# Mutating a minibinder against gas vesicle protein K

The target was gas vesicle protein K from Halobacteria: MELTVDDENDIQSGLTSLVVTVVELLVEALEREAVRRMESGDLSNEEIERLGQQLHRLELELERLKTEQQIEDDVDSFRGQLDDIIDDALRNIVDEEGVG

The starting binder had 92 residues: DERERIKEALKELKSILEKLAEKHPDNPKTKKVLELLAELAKIVLTLLDEDDDIDIDEVVPSVIEIVAEALYYVFGDRDEKRFAEFARRLFQ

The two are predicted to dock like this:
């Protein structure tokens, strides 16, 4: 029986796509948090500029990696699957029959 | 609410990555990558949960370092020289 190959191939071929997908989500979270802290006065202009440059450089390298490896569709697919899982989890919580 | 959506995404992502790592993938590099990704999700989730207690200026360099490590395990064997330059640019 050779039915297990698809899962193993998917993991190996999609591992780069998984890393990129996860990191893109992390970058979005970090950018939003940096902006929130800047607006609250918790970060100096120097800290914001340094953080912005670091995150921007990471974003550029991720975009380059996606293009070079031709994984844009795989990354979009993983992101969509993650969004669906999150939406389902949030719908169950927000649909709450009780409070919280 | 966007912040809460992101936190829930990270929580679910961490859980999925930990489960995949526990299944003991045939490739030790794959297991290591999954563990590193789960660690990343945990670090950022903790940053969002603790607000002002954790310095985002210290977190971002750690995230970049772990991302670089994960990508090295994925394909760094073939592109080690190129990858070192990539990591140097990010870390600068």
């Amino acid at each position: 029986m050779e039915l297990t190959v698809d899962d193993e191939n998917d993991i190996q071929s999609g591992l780069t796509s998984l890393v990129v997908t996860v990191v893109e989500l992390l970058v979005e979270a970090l950018e939003r948090e940096a902006v929130r802290r800047m607006e609250s006065g918790d970060l100096s202009n120097e800290e914001i500029e340094r953080l912005g440059q670091q995150l921007h450089r990471l974003e550029l390298e991720l975009e380059r990696l996606k293009t070079e490896q031709q994984i844009e569709d795989d990354v979009d697919s993983f992101r969509g699957q993650l969004d669906d899982i999150i939406d389902d989890a949030l719908r169950n919580i927000v649909d709450e029959e009780g409070v919280g | 609410d966007e912040r809460e959506r992101i936190k829930e995404a990270l929580k679910e992502l961490k859980s999925i990555l930990e489960k995949l790592a526990e299944k003991h993938p045939d490739n030790p590099k794959t297991k290591k990558v999954l563990e590193l990704l789960a660690e990343l999700a945990k670090i950022v989730l903790t940053l969002l949960d603790e607000d002002d207690d954790i310095d985002i200026d210290e977190v971002v360099p750690s995230v970049i370092e772990i991302v670089a490590e994960a990508l090295y395990y994925v394909f760094g064997d073939r592109d080690e020289k190129r990858f070192a330059e990539f990591a140097r640019r990010l870390f600068q």

The site was largely helical. Binder helices 1 to 3 covered a hydrophobic stretch of the target running from Leu15 to Leu30, bordered by the charged Arg32, Glu33, Arg36 and Arg37. Helix 1 also reached target Ile85 to Ile93, while helices 3 and 4 lay along target Arg50 to Leu65.

All structures and outcomes here were computed, and none was confirmed by experiment. Each design was made from the best design so far and compared with it. Mutations always refer to the binder.

## Leu10Gln, Leu17Glu, Asp26Pro, Leu47Phe

Predicted affinity decreased sharply. In helix 2, Phe47 kept the leucine's contact with target Glu33 and added Leu30 and Arg37, but binder Arg3 and Arg5 lost their salt bridges. Replacing the helix 1 leucines, which had little target contact, with polar residues may have unsettled that helix. The starting design was kept.

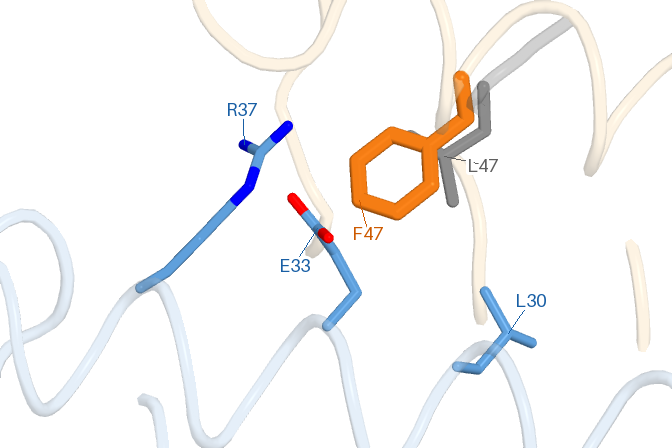
Leu47Phe beside target Leu30, Glu33 and Arg37, with the old side chain gray, the new one orange and target residues blue. Dashes in these pictures mark polar contacts in a single prediction; the text counts only contacts that most of the models share.

## Glu2Asp, Asp52Gln, Ile56Leu, Leu71His

The calculation strongly disfavored this design, and gave no reliable placement from which to read new contacts. In helix 3, Ile56 had nestled among target Glu33, Ala34, Arg37, Leu43 and Leu51, and Leu71 against Val19 and Leu65. Changing shape at the first site or adding polarity at the second could have been costly.

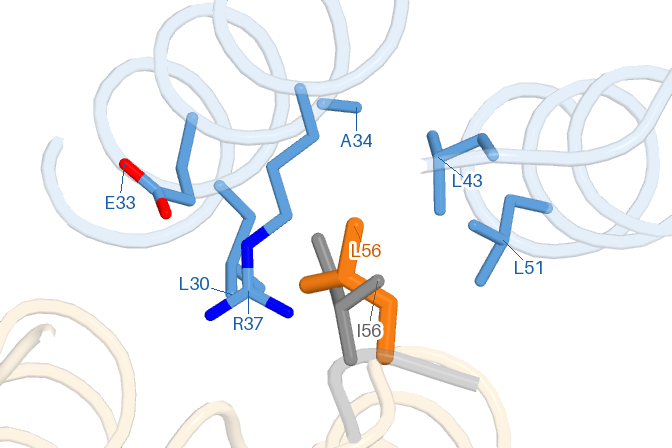
Ile56Leu among target Leu30, Glu33, Ala34, Arg37, Leu43 and Leu51.

## Arg5Phe, Ile6Asp, Asp51Gly, Pro61Leu

Predicted affinity increased, and these mutations were carried forward in the new best design so far. In helix 1, Asp6 traded the isoleucine's contact with target Ala29 for salt bridges to Arg32 and Arg36. Loop residue Gly51 removed a negative charge near target Glu33 while keeping the backbone hydrogen bond to Arg37.

Better charge matching was a plausible cause, though no mutation was tested alone. Phe5 gave up a salt bridge to target Asp87, and Leu61, like the proline, only grazed target Gln54.

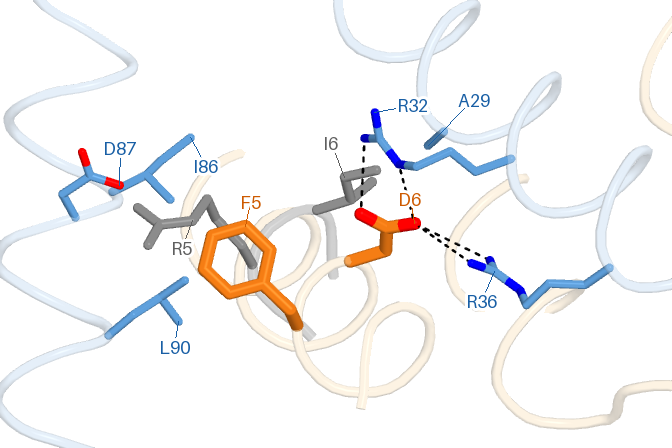
Ile6Asp and Arg5Phe with target Ala29, Arg32, Arg36, Ile86, Asp87 and Leu90.

## Leu37Gln, Asp57Tyr, Leu71Arg, Gln92Asp

The modelled interface deteriorated badly. Leu37 in helix 2 had touched target Leu18, Val19 and Val22, whereas glutamine kept only Val19. Arg71 lost target Val19 and Leu65. Polar groups probably suited this greasy surface poorly. Tyr57 lay along target Arg50, Leu51 and Gln54, at the price of the aspartate's salt bridge to Arg50.

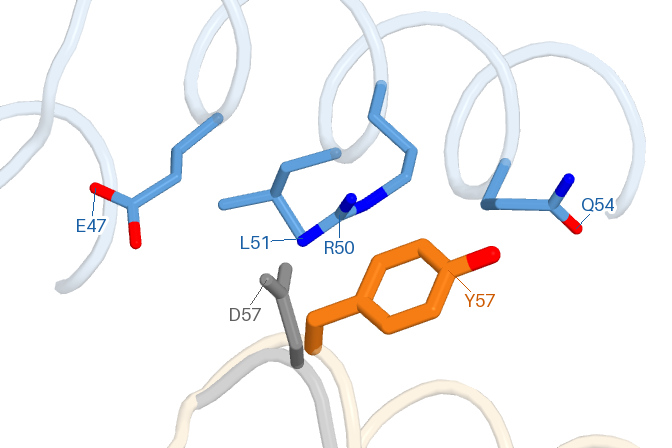
Asp57Tyr with target Glu47, Arg50, Leu51 and Gln54.

## Arg3Asp, Ala9Phe, Ala41Arg, Val67Leu

This design scored about level with the best design so far and was not kept. In helix 1, Phe9 reached target Val22, Leu25, Leu26 and Ile86, far beyond the alanine. Asp3 paired with target Arg36 instead of Glu33, but binder Glu2 and Asp6 lost their bridges to that arginine, so gains and losses may have cancelled. Leu67 still met target Val23.

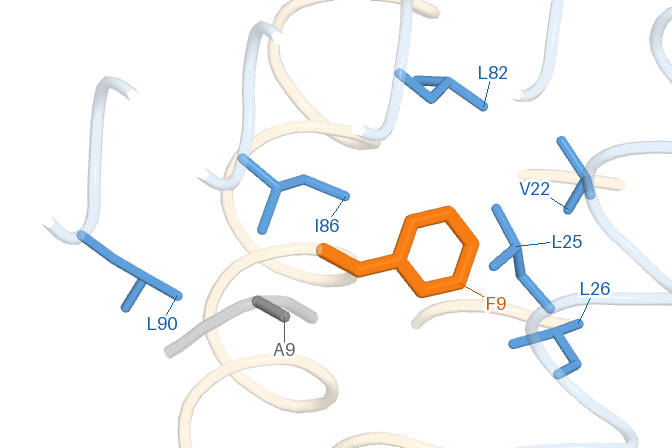
Ala9Phe facing target Val22, Leu25, Leu26 and Ile86.

## Leu13Trp, Asp57Arg, Leu71Trp

This was expected to be a much weaker binder. Trp13 in helix 1 added target Leu18, Thr21 and Leu25 to the leucine's Val22 and Leu82. Trp71 exchanged target Val19 for Thr16, and Arg57 paired with target Glu47. However, binder Glu2 and Asp6 lost their bridges to target Arg36. The bulky rings may have shifted the helices.

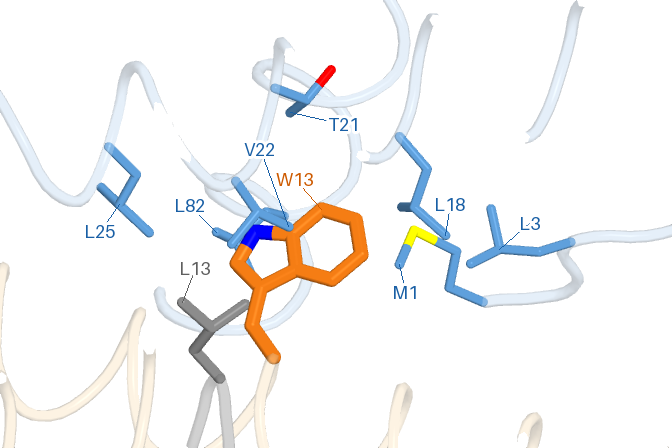
Leu13Trp among target Leu18, Thr21, Val22, Leu25 and Leu82.

## Asp57Phe, Leu71Trp, Phe75Tyr, Leu90Arg

The calculation disfavored this set. Trp71 retained target Val19 and Leu65, but Tyr75 lost Leu65 and Gln69, and Phe57 could not form the salt bridge to Arg50. In helix 4, Arg90 left target Leu58 and Glu61. Thinner hydrophobic coverage of the target's leucines was a possible cause.

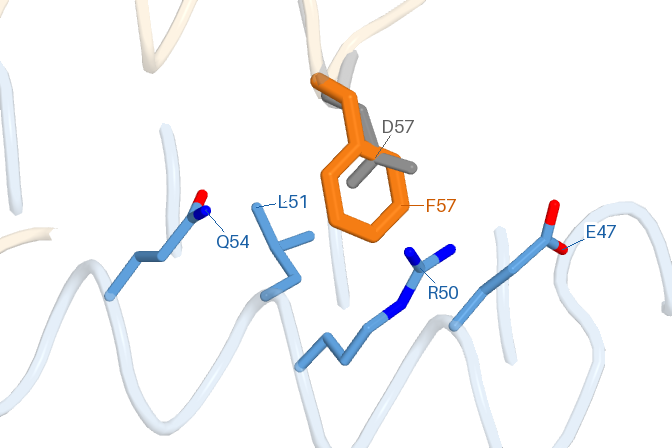
Asp57Phe with target Glu47, Arg50, Leu51 and Gln54.

## Glu12Ala, Val67Gly, Arg78Thr

Predicted affinity decreased. Glu12 in helix 1 had rested against target Ile86 and Ala89, and alanine only brushed the latter. Gly67 lost target Val23, probably leaving a gap and making helix 3 more flexible. Thr78 lost the arginine's faint contacts around target Gln12.

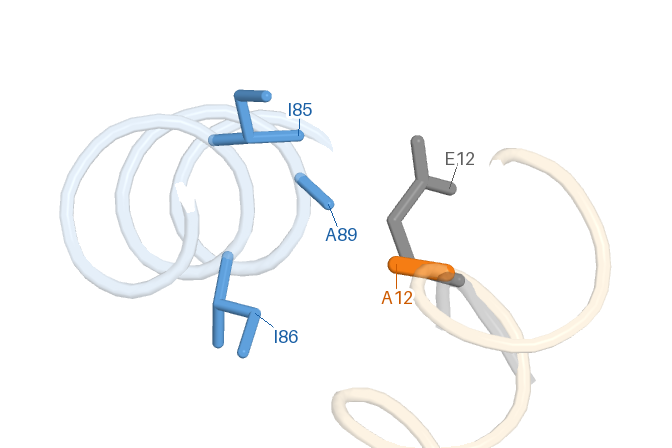
Glu12Ala beside target Ile85, Ile86 and Ala89.

## Asp6Glu, Val44Ile, Asp52His

This design scored below the best design so far. Glu6 kept the salt bridges to target Arg32 and Arg36, Ile44 in helix 2 still met target Leu26 and Leu30, and loop residue His52 removed a like-charge pairing with target Asp42. The contacts did not explain the decline.

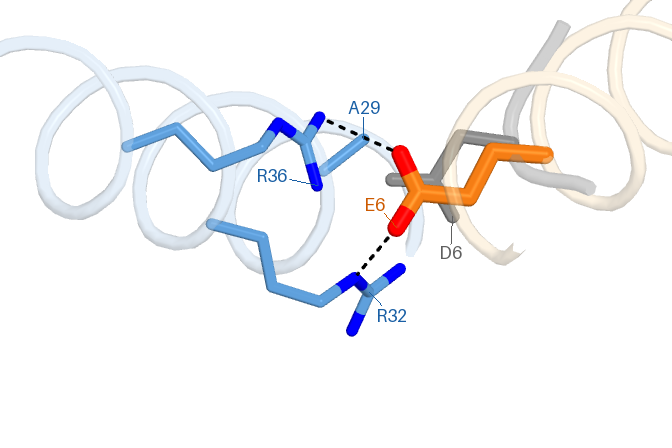
Asp6Glu with target Ala29, Arg32 and Arg36.

## Ile16Lys, Val59Glu, Leu61Gln, Phe86Tyr

Predicted affinity fell steeply, and the binder could not be placed with confidence. Ile16 in helix 1 had touched target Ile85, while Val59 in helix 3 had skimmed target Leu30. Charges beside those hydrophobic residues may have disturbed the interface or the binder's own fold.

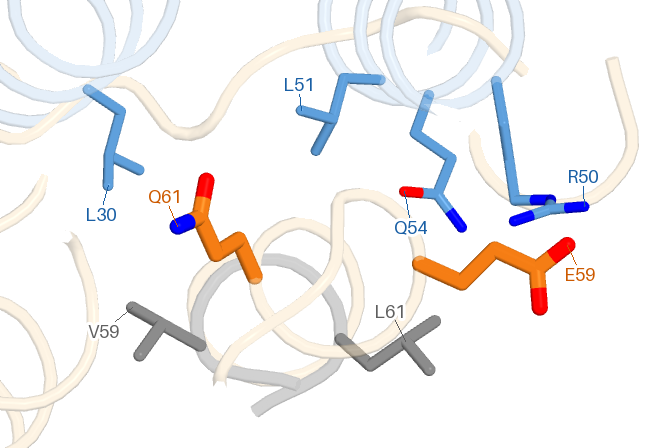
Val59Glu and Leu61Gln, laid onto the earlier design's pose, near target Leu30, Arg50, Leu51 and Gln54.

## Asp52Gly, Ile54Val, Arg89His

The calculation was essentially indifferent, so these mutations were not kept. In helix 4, His89 replaced a salt bridge to target Glu61 with a hydrogen bond, but also removed a positive charge near target Arg64, possibly an even trade. Loop residue Val54 retained the hydrogen bond to target Arg37, which came from its backbone.

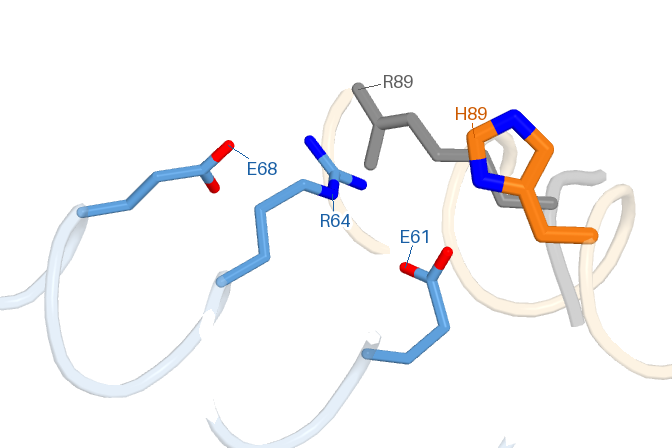
Arg89His with target Glu61, Arg64 and Glu68.

## Glu12Ala, Leu40Val, Arg78Ala, Gln92Arg

The modelled interface deteriorated. Ala12 again made only faint contact near target Ile86 and Ala89, and Ala78 made no lasting target contact. Val40 in helix 2 still reached target Leu26. Both designs containing Glu12Ala also replaced binder Arg78, so the cost of shortening either side chain could not be separated.

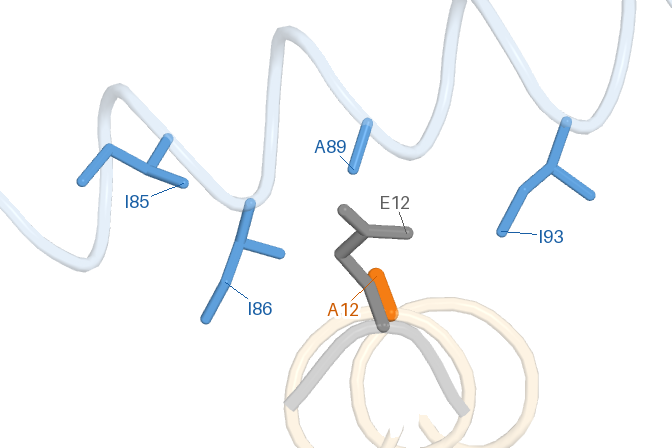
Glu12Ala near target Ile85, Ile86, Ala89 and Ile93.

## Ile56Val, Leu71Asp, Leu90Lys

This combination scored far below the best design so far. The shorter Val56 lost target Glu33 and Ala34, and Asp71 lost target Val19 and Leu65. Lys90 left target Leu58 and sat by the like-charged Arg57, while binder Arg89 lost its bridge to target Glu61. Substituting charges for hydrophobic contacts probably contributed.

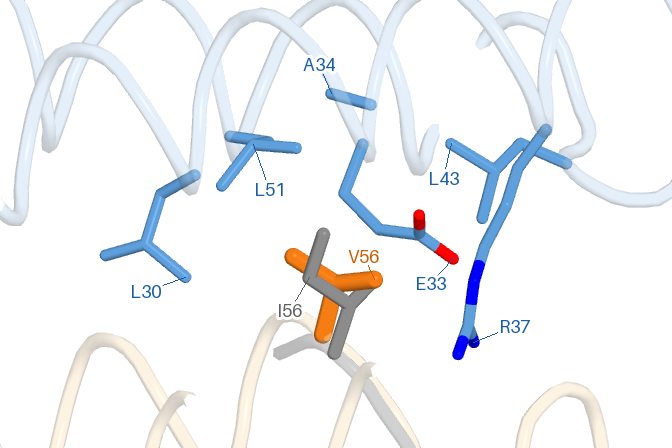
Ile56Val among target Leu30, Glu33, Ala34, Arg37 and Leu51.

## Phe5Arg, Asp6Leu, Ile56Phe

A weaker binder was predicted. Leu6 touched target Ala29 but gave up the salt bridges to Arg32 and Arg36, and the restored Arg5 did not recover its bridge to target Asp87. Phe56 added target Leu30, and binder Asp52 gained bridges to target Arg36 and Arg37. The result was consistent with aspartate being useful at position 6, though crowding by Phe56 was also possible.

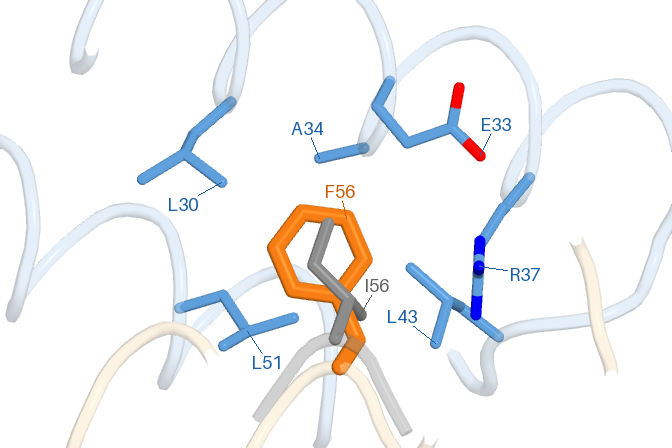
Ile56Phe among target Leu30, Glu33, Ala34, Arg37 and Leu51.

## Asp1Ser, Leu48Val, Val74Ala

The modelled interface improved, and these mutations joined the best design so far. In helix 3, Ala74 sat against target Leu15 and Thr16, which the valine had only grazed. Binder Ala70, Val63 and Leu13 gained contacts with target Val19, Leu30 and Leu26, respectively. Val48 in helix 2 eased away from target Glu33, and position 1 stayed clear of the target. The smaller side chains may have let the helices settle closer.

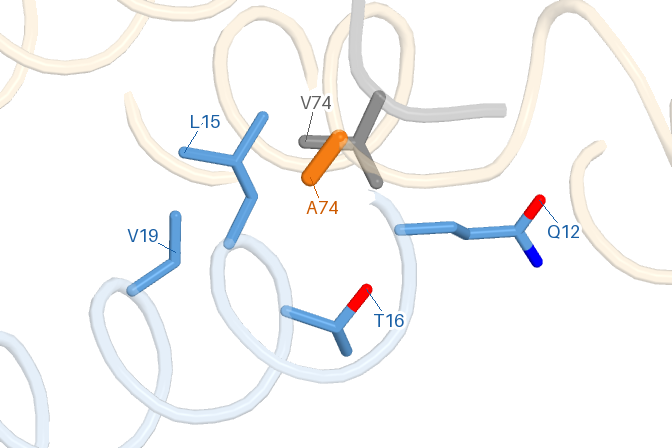
Val74Ala with target Gln12, Leu15, Thr16 and Val19.

## Glu2Lys, Thr30Ser, Leu47Asn, Leu90Phe

The calculation heavily disfavored this design. Glu2 in helix 1 had bridged to target Arg36, whereas Lys2 lay near the like-charged target Arg79. Asn47 traded contact with target Glu33 for a backbone hydrogen bond to Arg37. Ser30 kept target Leu15, and Phe90 kept Leu58 while adding Glu61. Charge reversal and the loss of Leu47 were plausible causes.

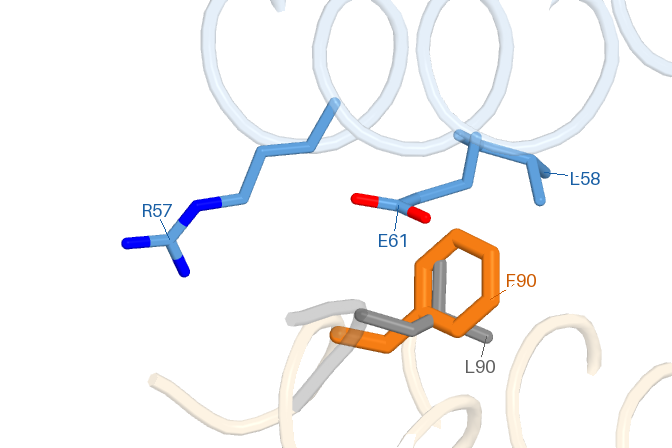
Leu90Phe with target Arg57, Leu58 and Glu61.

## Glu2Ser, Val60Thr, Val67Ala

Predicted affinity was about unchanged, and the best design so far stayed. Ser2 held target Arg36 through a hydrogen bond instead of a salt bridge. In helix 3, Thr60 kept target Leu51 and Leu55 but lost Leu30 and Gln54. Ala67 still reached target Val23, as glycine had not, suggesting that a methyl group was enough.

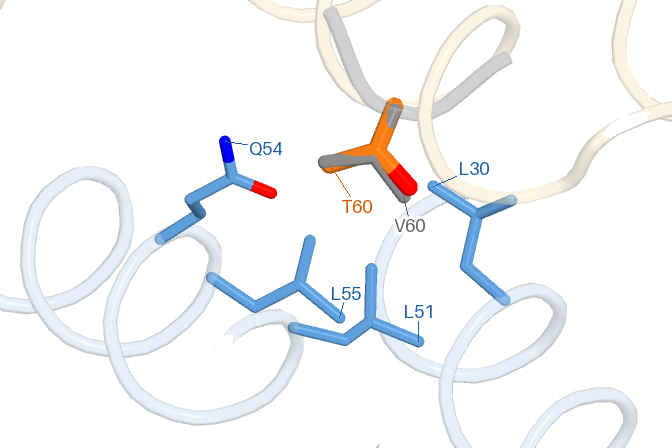
Val60Thr among target Leu30, Leu51, Gln54 and Leu55.

## Leu13Met, Val33Phe, Leu71Thr, Phe75Val

The calculation disfavored these mutations. Met13 added target Leu25, and Phe33 in helix 2 added target Val19. However, Thr71 only skimmed target Val19 and Leu65, and Val75 swapped target Gln12 and Leu65 for Thr16. Uncovering target Leu65 may have outweighed the gains.

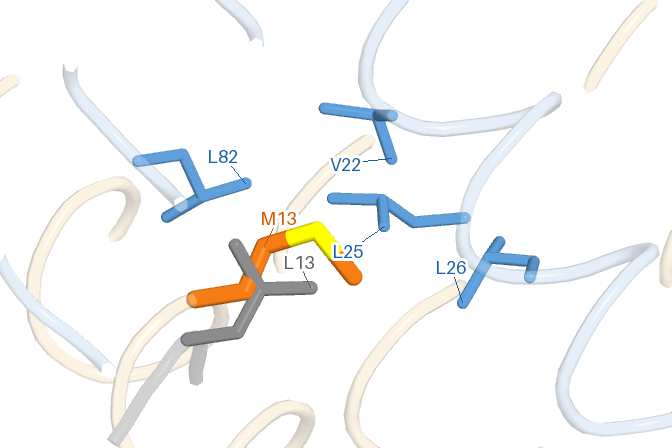
Leu13Met with target Val22, Leu25, Leu26 and Leu82.

## The best design overall

The best design combined Arg5Phe, Ile6Asp, Asp51Gly and Pro61Leu with Asp1Ser, Leu48Val and Val74Ala. It scored above the start, and its interface was predicted with confidence.

Its sequence was: SEREFDKEALKELKSILEKLAEKHPDNPKTKKVLELLAELAKIVLTLVDEGDDIDIDEVVLSVIEIVAEALYYAFGDRDEKRFAEFARRLFQ

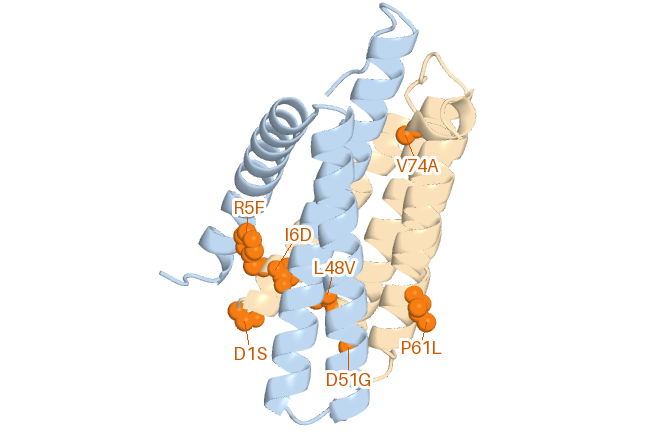
The final complex, with the target pale blue, the binder pale orange and side chains that differ from the start as orange spheres.

## What the predictions favor for this target

Mutations always came in groups, so preferences at single positions are inferences. The predictions favor medium-sized hydrophobic side chains in the middle of the interface: binder Leu13 and Leu37 around target Val22, Ile56 by target Ala34 and Leu51, and Leu90 on target Leu58. Binder Leu71, between target Val19 and Leu65, stands out because every design replacing it scored lower. Nearby, the predictions favor Phe75 and a small residue at position 74, while position 67 tolerated alanine, valine or leucine.

At the edge, they favor acidic or hydrogen-bonding groups facing target Arg32 and Arg36, as binder Asp6 and Glu2 provide. They also favor a loop that offers backbone hydrogen bonds to target Arg37 without placing an acid beside Glu33.

The changes to avoid are charged or polar residues on the central hydrophobic surface, a positive charge at binder position 2, and removing the side chain at position 67. Larger aromatic residues often reached more of the target without improving predicted affinity.